# Minibinder variants against a Burkholderia phosphopantetheine binding protein

The target is a phosphopantetheine binding protein from Burkholderia.

Target sequence: MTERKQMTEKLAAELARLLDVEQLDTNATIAGMGWDSMMLVELAIAAEVVYERRIDLEKLQVDFDMKLGDIFNKVDELMRETEPAGPVAE

Starting binder sequence: SPRARRIMSQYKNLARAIRRVRDEGPVISAELIELLLEIGEELKEDLEELEKEGEGSEEVQEALKESDDYMAFLEKALKENKKRKAAQ

This is the structural model for those sequences.
Amino acid sequence: MTERKQMTEKLAAELARLLDVEQLDTNATIAGMGWDSMMLVELAIAAEVVYERRIDLEKLQVDFDMKLGDIFNKVDELMRETEPAGPVAE
Amino acid sequence: SPRARRIMSQYKNLARAIRRVRDEGPVISAELIELLLEIGEELKEDLEELEKEGEGSEEVQEALKESDDYMAFLEKALKENKKRKAAQ
């Protein structure tokens, strides 16, 4: 299991907990779940809890067509982008 | 009404999130606390409009009372968050 998959699974579990549901369908789209601004806030809370760092919401761009799994991957990329331990690309 | 149901659903989601912050005490950024406050004030305005339009059910009136307590908690949490950062 990749580190991204481990982190995105933790993110999904935390978001499910905040939404008070047993589990999330990562193949569901935002439109199918009735997206609103509060879901974005709950996602951000979950991300800060799991990654233990501040999320930059201005950079988080999501569409109604995106699946939750894809959104979680985008959050993971964003949180890694803000991490000061920038890897040497080699 | 569909609008009233949508607003109440949004409020219930906000209230749930705030209760978890209050009861479980996760450390979240001041920026997220401020966003919760902003959303809460927008929802409070929506609830007040429902009341003025005659759609202010008992449920809406209770939500208005609860929202004042939640906003007060968030403002206190924001102050404490900034105080802890300054002490570190």

Every statement about binding rests on a prediction of the interface, so structures and outcomes alike are computed, not measured.

## 1. E31R

Binder E31, on helix 2, forms a salt bridge with target R54. Reversing its charge gives a predicted gain over the starting binder. R31 gives up the bridge and only grazes target E58, so the contacts explain little, though a positive charge may suit that acidic neighbour. This design becomes the reference, the running best on which later swaps are made.

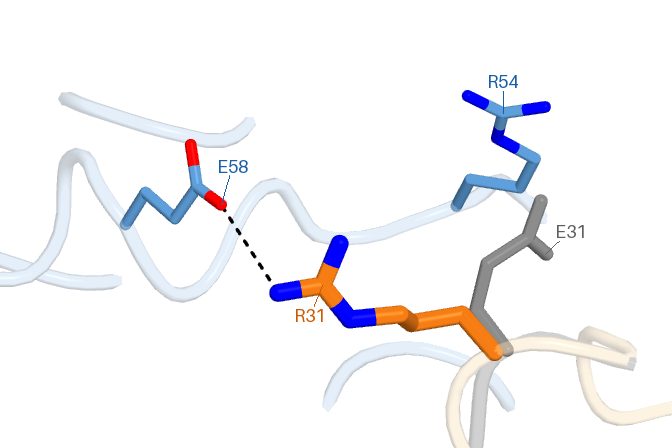
E31R with target R54 and E58; in close-ups the old side chain is gray, the new one orange and target residues blue. Here and below, any dashes link polar atoms that lie close in one sampled model; the description keeps to bonds found in a majority of the models.

## 2. V27D

V27, in the loop between the binder's first two helices, has no stable partner on the target. Aspartate here is expected to enhance affinity, and the swap is kept. D27 makes a salt bridge and a backbone hydrogen bond with target R54, while binder R20 adds a hydrogen bond to the backbone of target L18. The new charge pair probably anchors the loop.

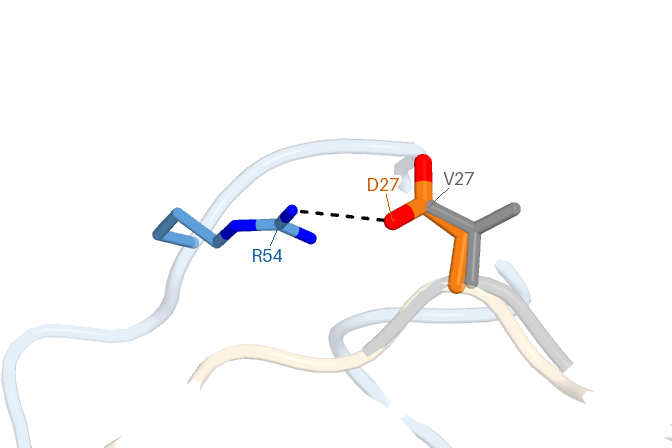
V27D beside target R54.

## 3. I39V

Binder I39, on helix 2, rests against target M38. With valine the design comes out behind in the prediction, so I39 stays. V39 still meets M38, but with one carbon fewer it probably fills this hydrophobic spot less completely.

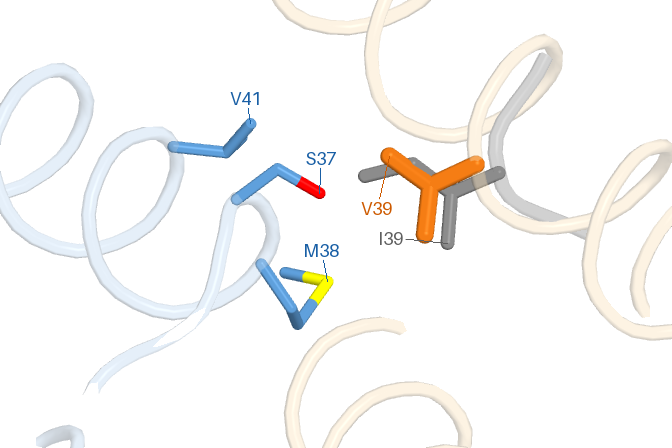
I39V with target S37, M38 and V41.

## 4. R20V

Binder R20, on helix 1, lies against target L18 and hydrogen bonds to the backbone of target R17, despite the nearby like charge. Valine brings a large predicted loss, and the model cannot place the binder reliably. A short nonpolar side chain cannot supply that hydrogen bond, which may be the cause.

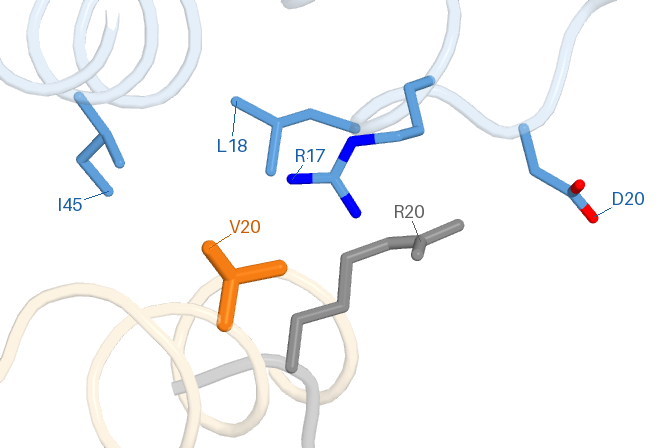
R20V with target R17, L18, D20 and I45.

## 5. I28Y

In the binder's loop, I28 makes a hydrophobic contact with target I45. The tyrosine design is far less likely to bind, by the model. No dependable bound arrangement emerges, perhaps because the larger ring and its hydroxyl do not fit where isoleucine sits.

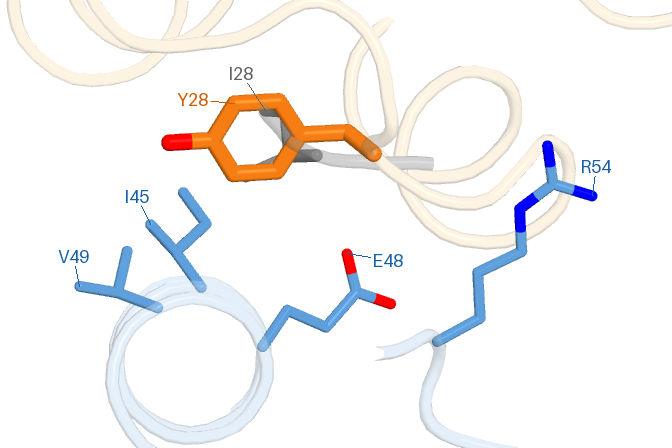
I28Y with target I45, E48, V49 and R54.

## 6. L14W/I39V

Binder L14, on helix 1, and I39, on helix 2, both contact target M38. Swapping the two is expected to reduce affinity sharply. W14 only skims M38, while V39 keeps its contact. Binder R20 loses its bond to the target L18 backbone, and binder E24 nears the like charge of target E14. Since I39V alone costs less, the bulky tryptophan probably adds to the loss.

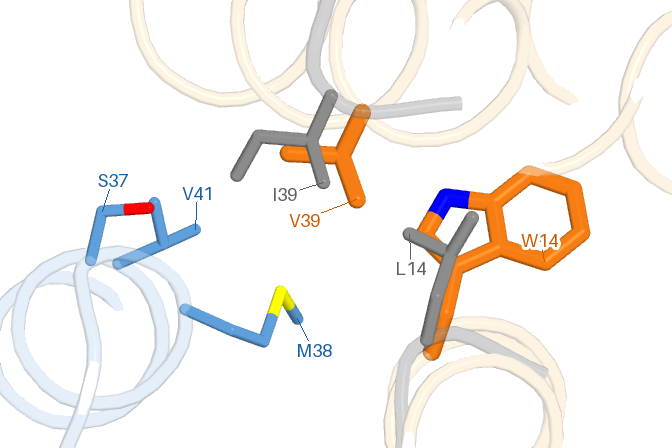
L14W/I39V with target S37, M38 and V41.

## 7. S29K

Binder S29, in the loop, hydrogen bonds to target E48 through both backbone and side chain, and leans on target R54. Lysine falls far behind in the prediction, with no convincing placement of the binder. Although lysine could in principle pair with E48, it probably cannot reproduce the close hydrogen bonding of serine.

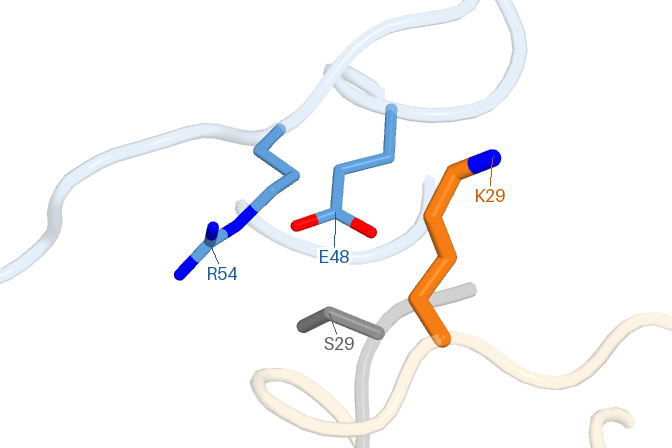
S29K with target E48 and R54.

## 8. L35K/N81Q

Binder L35, on helix 2, touches target V41, while N81, on binder helix 3, has no lasting contact. The pair yields a predicted gain and becomes the reference. K35 keeps V41 and also reaches target L57, and Q81 brushes target R54. Lysine's long aliphatic stem may cover more hydrophobic surface while leaving its charge in solvent, but neither swap is tested alone, so the credit cannot be assigned.

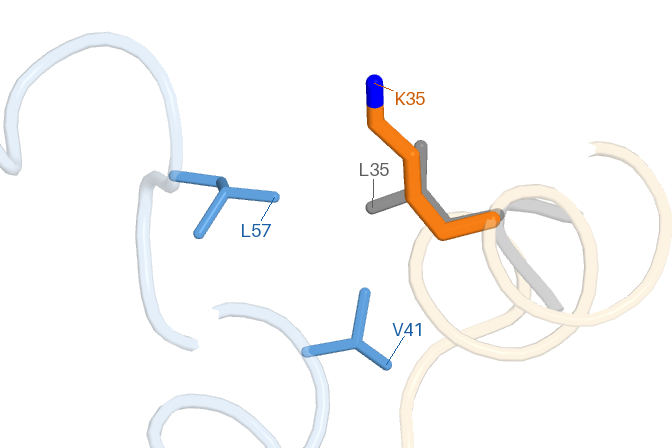
L35K with target V41 and L57.

## 9. R20Y/D27S

In the reference, binder R20 engages target L18 and the R17 backbone, and binder D27 pairs with target R54. Replacing both makes binding much less likely, by the model. Y20 hydrogen bonds to target E14 and contacts target L18 and I45, and binder P26 meets target V49, but S27 holds nothing steadily. The new contacts apparently do not repay the lost polar ones, though either swap could be responsible.

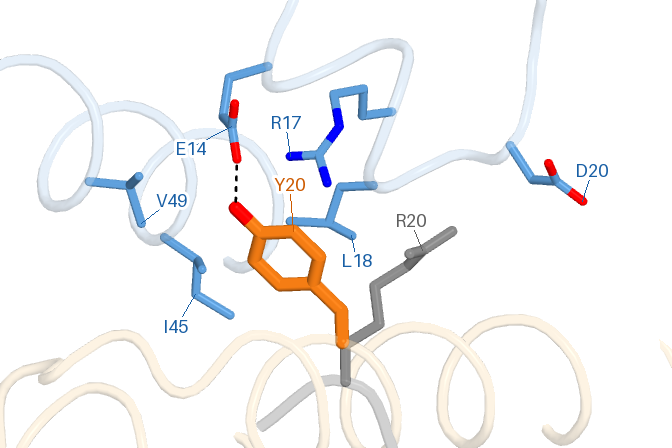
R20Y with target E14, R17, L18, I45 and V49.

## 10. K35F/I39F

On binder helix 2, K35 lies across target V41 and L57, and I39 meets target M38. Two phenylalanines produce a large predicted loss. F35 keeps the same partners and F39 spreads over target S37, M38 and V41, yet binder I28 leaves target I45 and binder L36 leaves target V41. One or both rings may prop the helix away from its close fit.

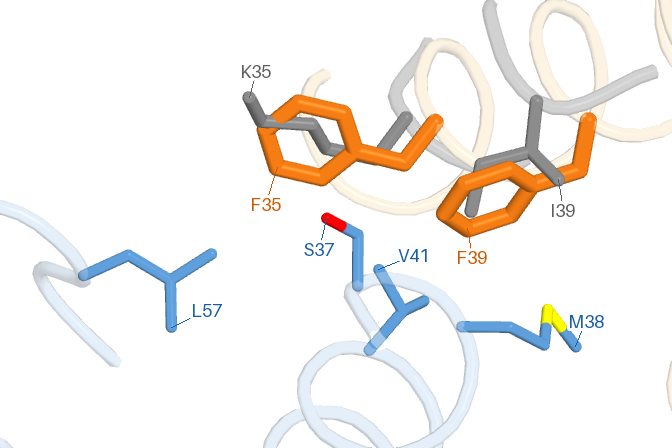
K35F/I39F with target S37, M38, V41 and L57.

## 11. I39N

This swap puts a polar side chain where binder I39 touches target M38. It is expected to reduce affinity greatly. N39 stays against M38 and hydrogen bonds to its backbone, and binder Q10 bonds to target D36. However, binder L14 and L36 both lose M38, and binder R16 loses its bond to the target L18 backbone. An amide probably unsettles the hydrophobic cluster around the methionine.

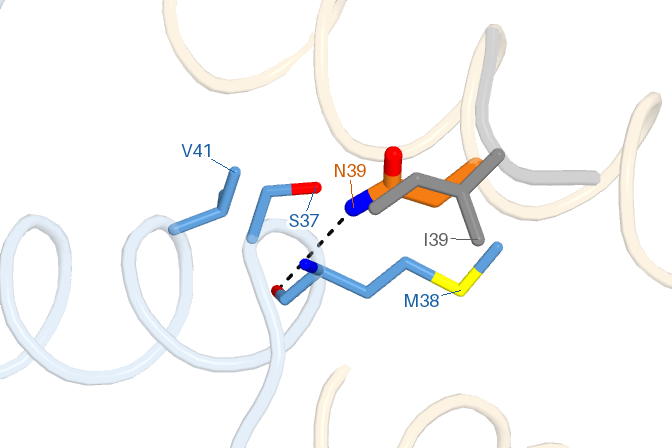
I39N with target S37, M38 and V41.

## 12. E24A

Binder E24, on helix 1, forms a salt bridge with target R17. The alanine design comes out far behind in the prediction, and its position on the target is uncertain. Alanine cannot form the bridge, which may matter both as an anchor and as a counterweight to the repulsion between target R17 and binder R20.

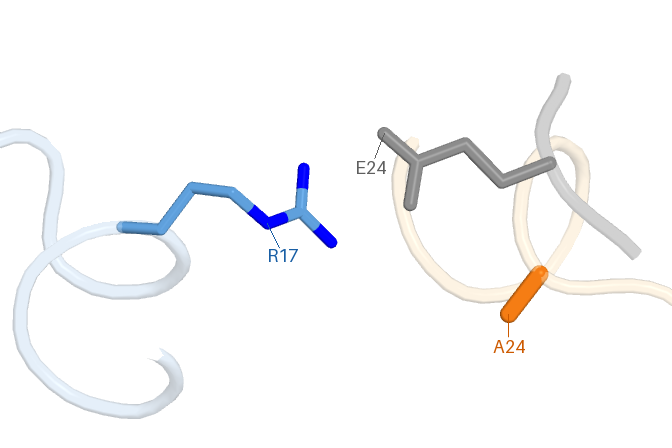
E24A with target R17, the variant laid onto the earlier design's pose.

## 13. D27G

Binder D27 holds target R54 through a salt bridge and a backbone hydrogen bond. A large predicted loss follows the swap to glycine, and the model settles on no trustworthy complex. Glycine removes the charge and adds flexibility, and either could loosen the loop.

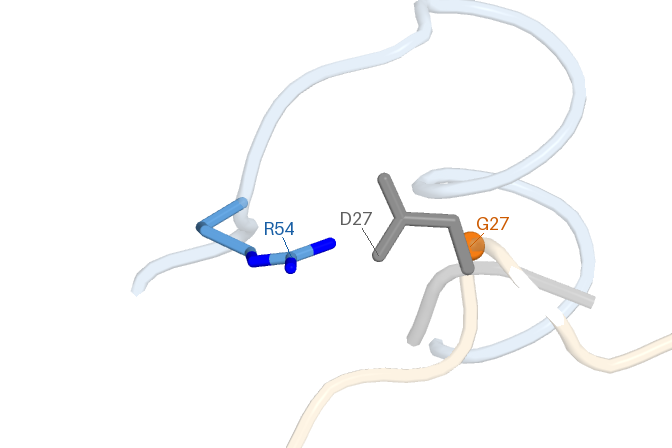
D27G with target R54, the variant laid onto the earlier design's pose.

## 14. R20N

Asparagine replaces binder R20, which touches target L18 and bonds to the target R17 backbone. By the model, this design is much less likely to bind. N20 retains L18 but not the hydrogen bond, and the salt bridge from binder D27 to target R54 also disappears. Asparagine can donate hydrogen bonds but is probably too short to make this one.

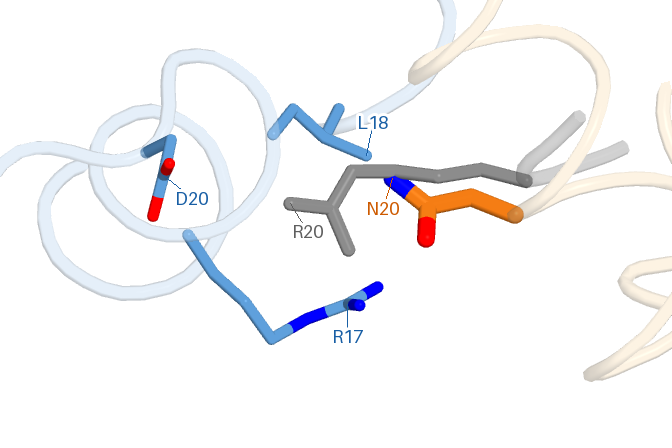
R20N with target R17, L18 and D20.

## 15. R20W

Here tryptophan takes the place of binder R20, next to target R17 and L18. Predicted affinity drops steeply. W20 covers target L18, I45 and V49, but the bond to the R17 backbone is gone, as is the salt bridge from binder E24 to R17. Added hydrophobic contact seems a poor substitute for arginine's polar reach.

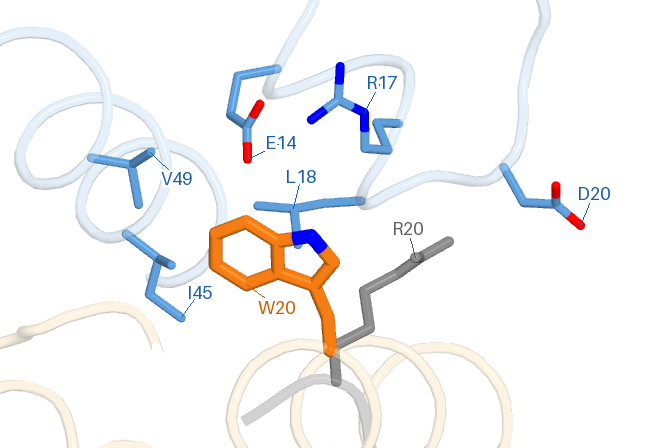
R20W with target R17, L18, I45 and V49.

## 16. S29P

Binder S29, which bonds to target E48 and adjoins target R54, becomes proline. The design trails far behind the reference in the prediction and has no well-defined binding mode. Proline has neither a backbone NH nor a hydroxyl to offer E48, and it may also bend the loop.

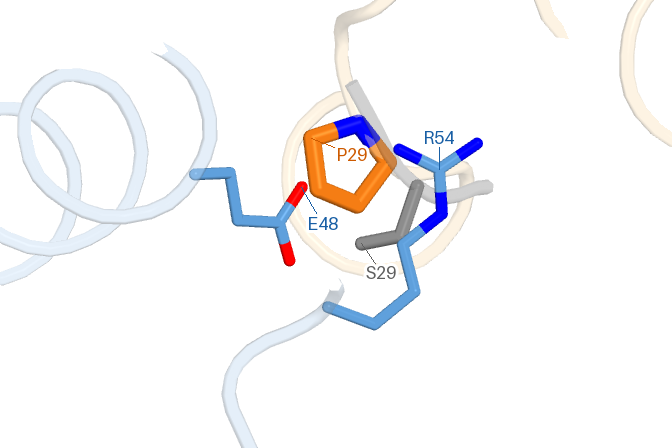
S29P with target E48 and R54, the variant laid onto the earlier design's pose.

## 17. N13Y

N13, on binder helix 1, makes only a glancing contact with target E42. Tyrosine is expected to reduce affinity substantially. Y13 lies against target L19 and M39, binder Q10 bonds to target D36, and binder I39 reaches target V41. Meanwhile binder R16 loses its bond to the target L18 backbone, and binder I28 loses target I45. The ring may shift the binder away from these established contacts.

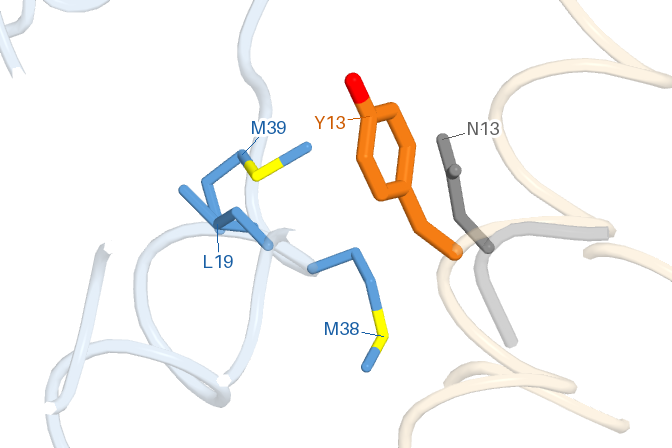
N13Y with target L19, M38 and M39.

## 18. K85E

Binder K85, on helix 3, has no consistent contact in the reference, although in the starting binder it sits near the like charge of target R54. Glutamate comes out ahead in the prediction and is carried forward. E85 makes only marginal contact with R54, so the benefit probably reflects longer-range attraction replacing repulsion.

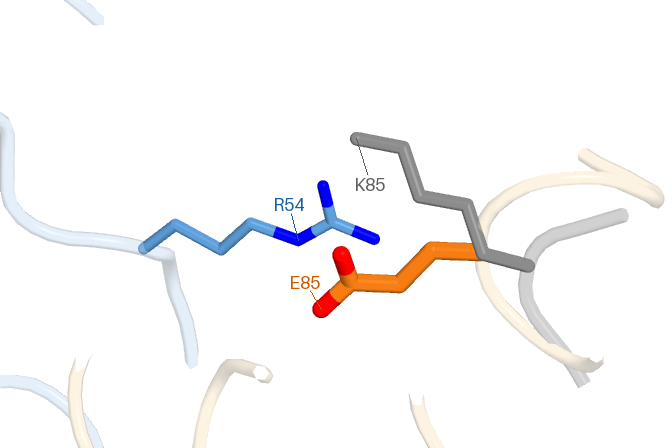
K85E beside target R54.

## 19. D27R/E85D

In the new reference, binder D27 only grazes target E48, and binder E85 lightly touches target R54. The double swap gives a large predicted loss and is dropped. R27 forms a salt bridge with target E52 and hydrogen bonds with target V49 and R54, while D85 remains at the edge of R54. Binder R20 trades the target R17 backbone for a salt bridge with target E14, and binder E24 loses R17 too. That disruption of helix 1 contacts may explain the result, though the swaps are not tested separately.

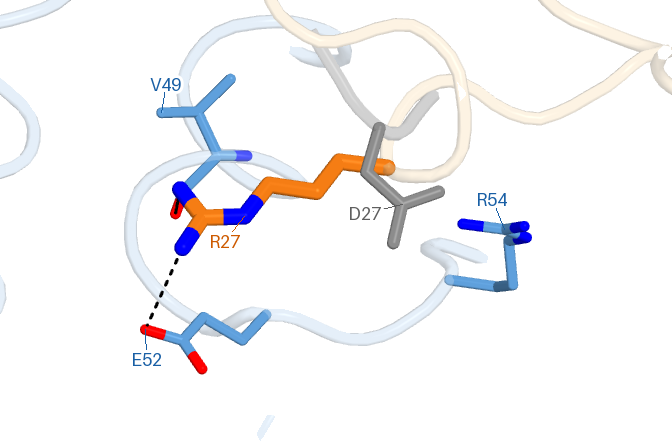
D27R with target V49, E52 and R54.

## The best design and what the target wants

Design 18 is the best overall and comes out far ahead of the starting binder in the prediction, with a confidently modelled interface. It carries V27D/E31R/L35K/N81Q/K85E.

Final sequence: SPRARRIMSQYKNLARAIRRVRDEGPDISARLIEKLLEIGEELKEDLEELEKEGEGSEEVQEALKESDDYMAFLEKALKEQKKREAAQ

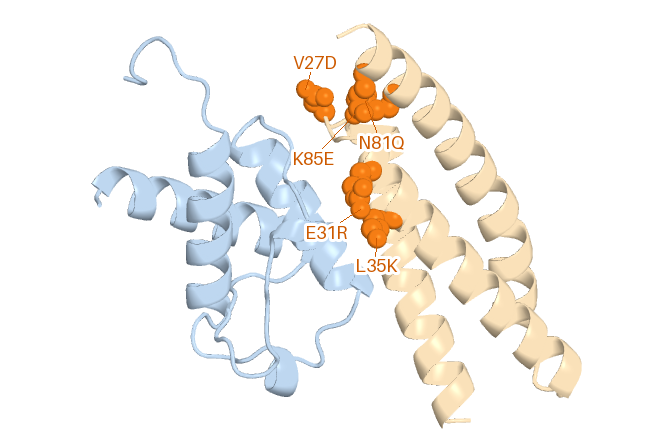
The whole final complex, with the target pale blue, the binder pale orange and side chains that differ from the start as orange spheres.

The predictions favor a hydrophobic centre built from medium-sized aliphatic side chains. Binder L14, L36 and I39 surround target M38, binder I28 meets target I45, and binder L32 sits among target A44, I45, E48 and L57. Isoleucine is preferred to valine or asparagine at binder position 39, while position 35 accepts a lysine lying across target V41 and L57.

Around this centre, the model favors specific polar anchors. Binder R16 and R20 bond to the backbones of target L18 and R17, respectively, binder E24 pairs with target R17, and the small binder S29 holds target E48. Acidic residues at binder positions 27 and 85 suit the region of target R54, although the D27 bridge is not retained in the final model. Arginine is favored at binder position 31, where it ends up paired with target E58.

The predictions argue against replacing binder R20, E24 or S29, or removing the acid at position 27. They also disfavor every design that adds an aromatic ring, alone or with another swap, at binder positions 13, 14, 20, 28, 35 or 39. Bulk that makes new contacts at the expense of existing ones is best avoided.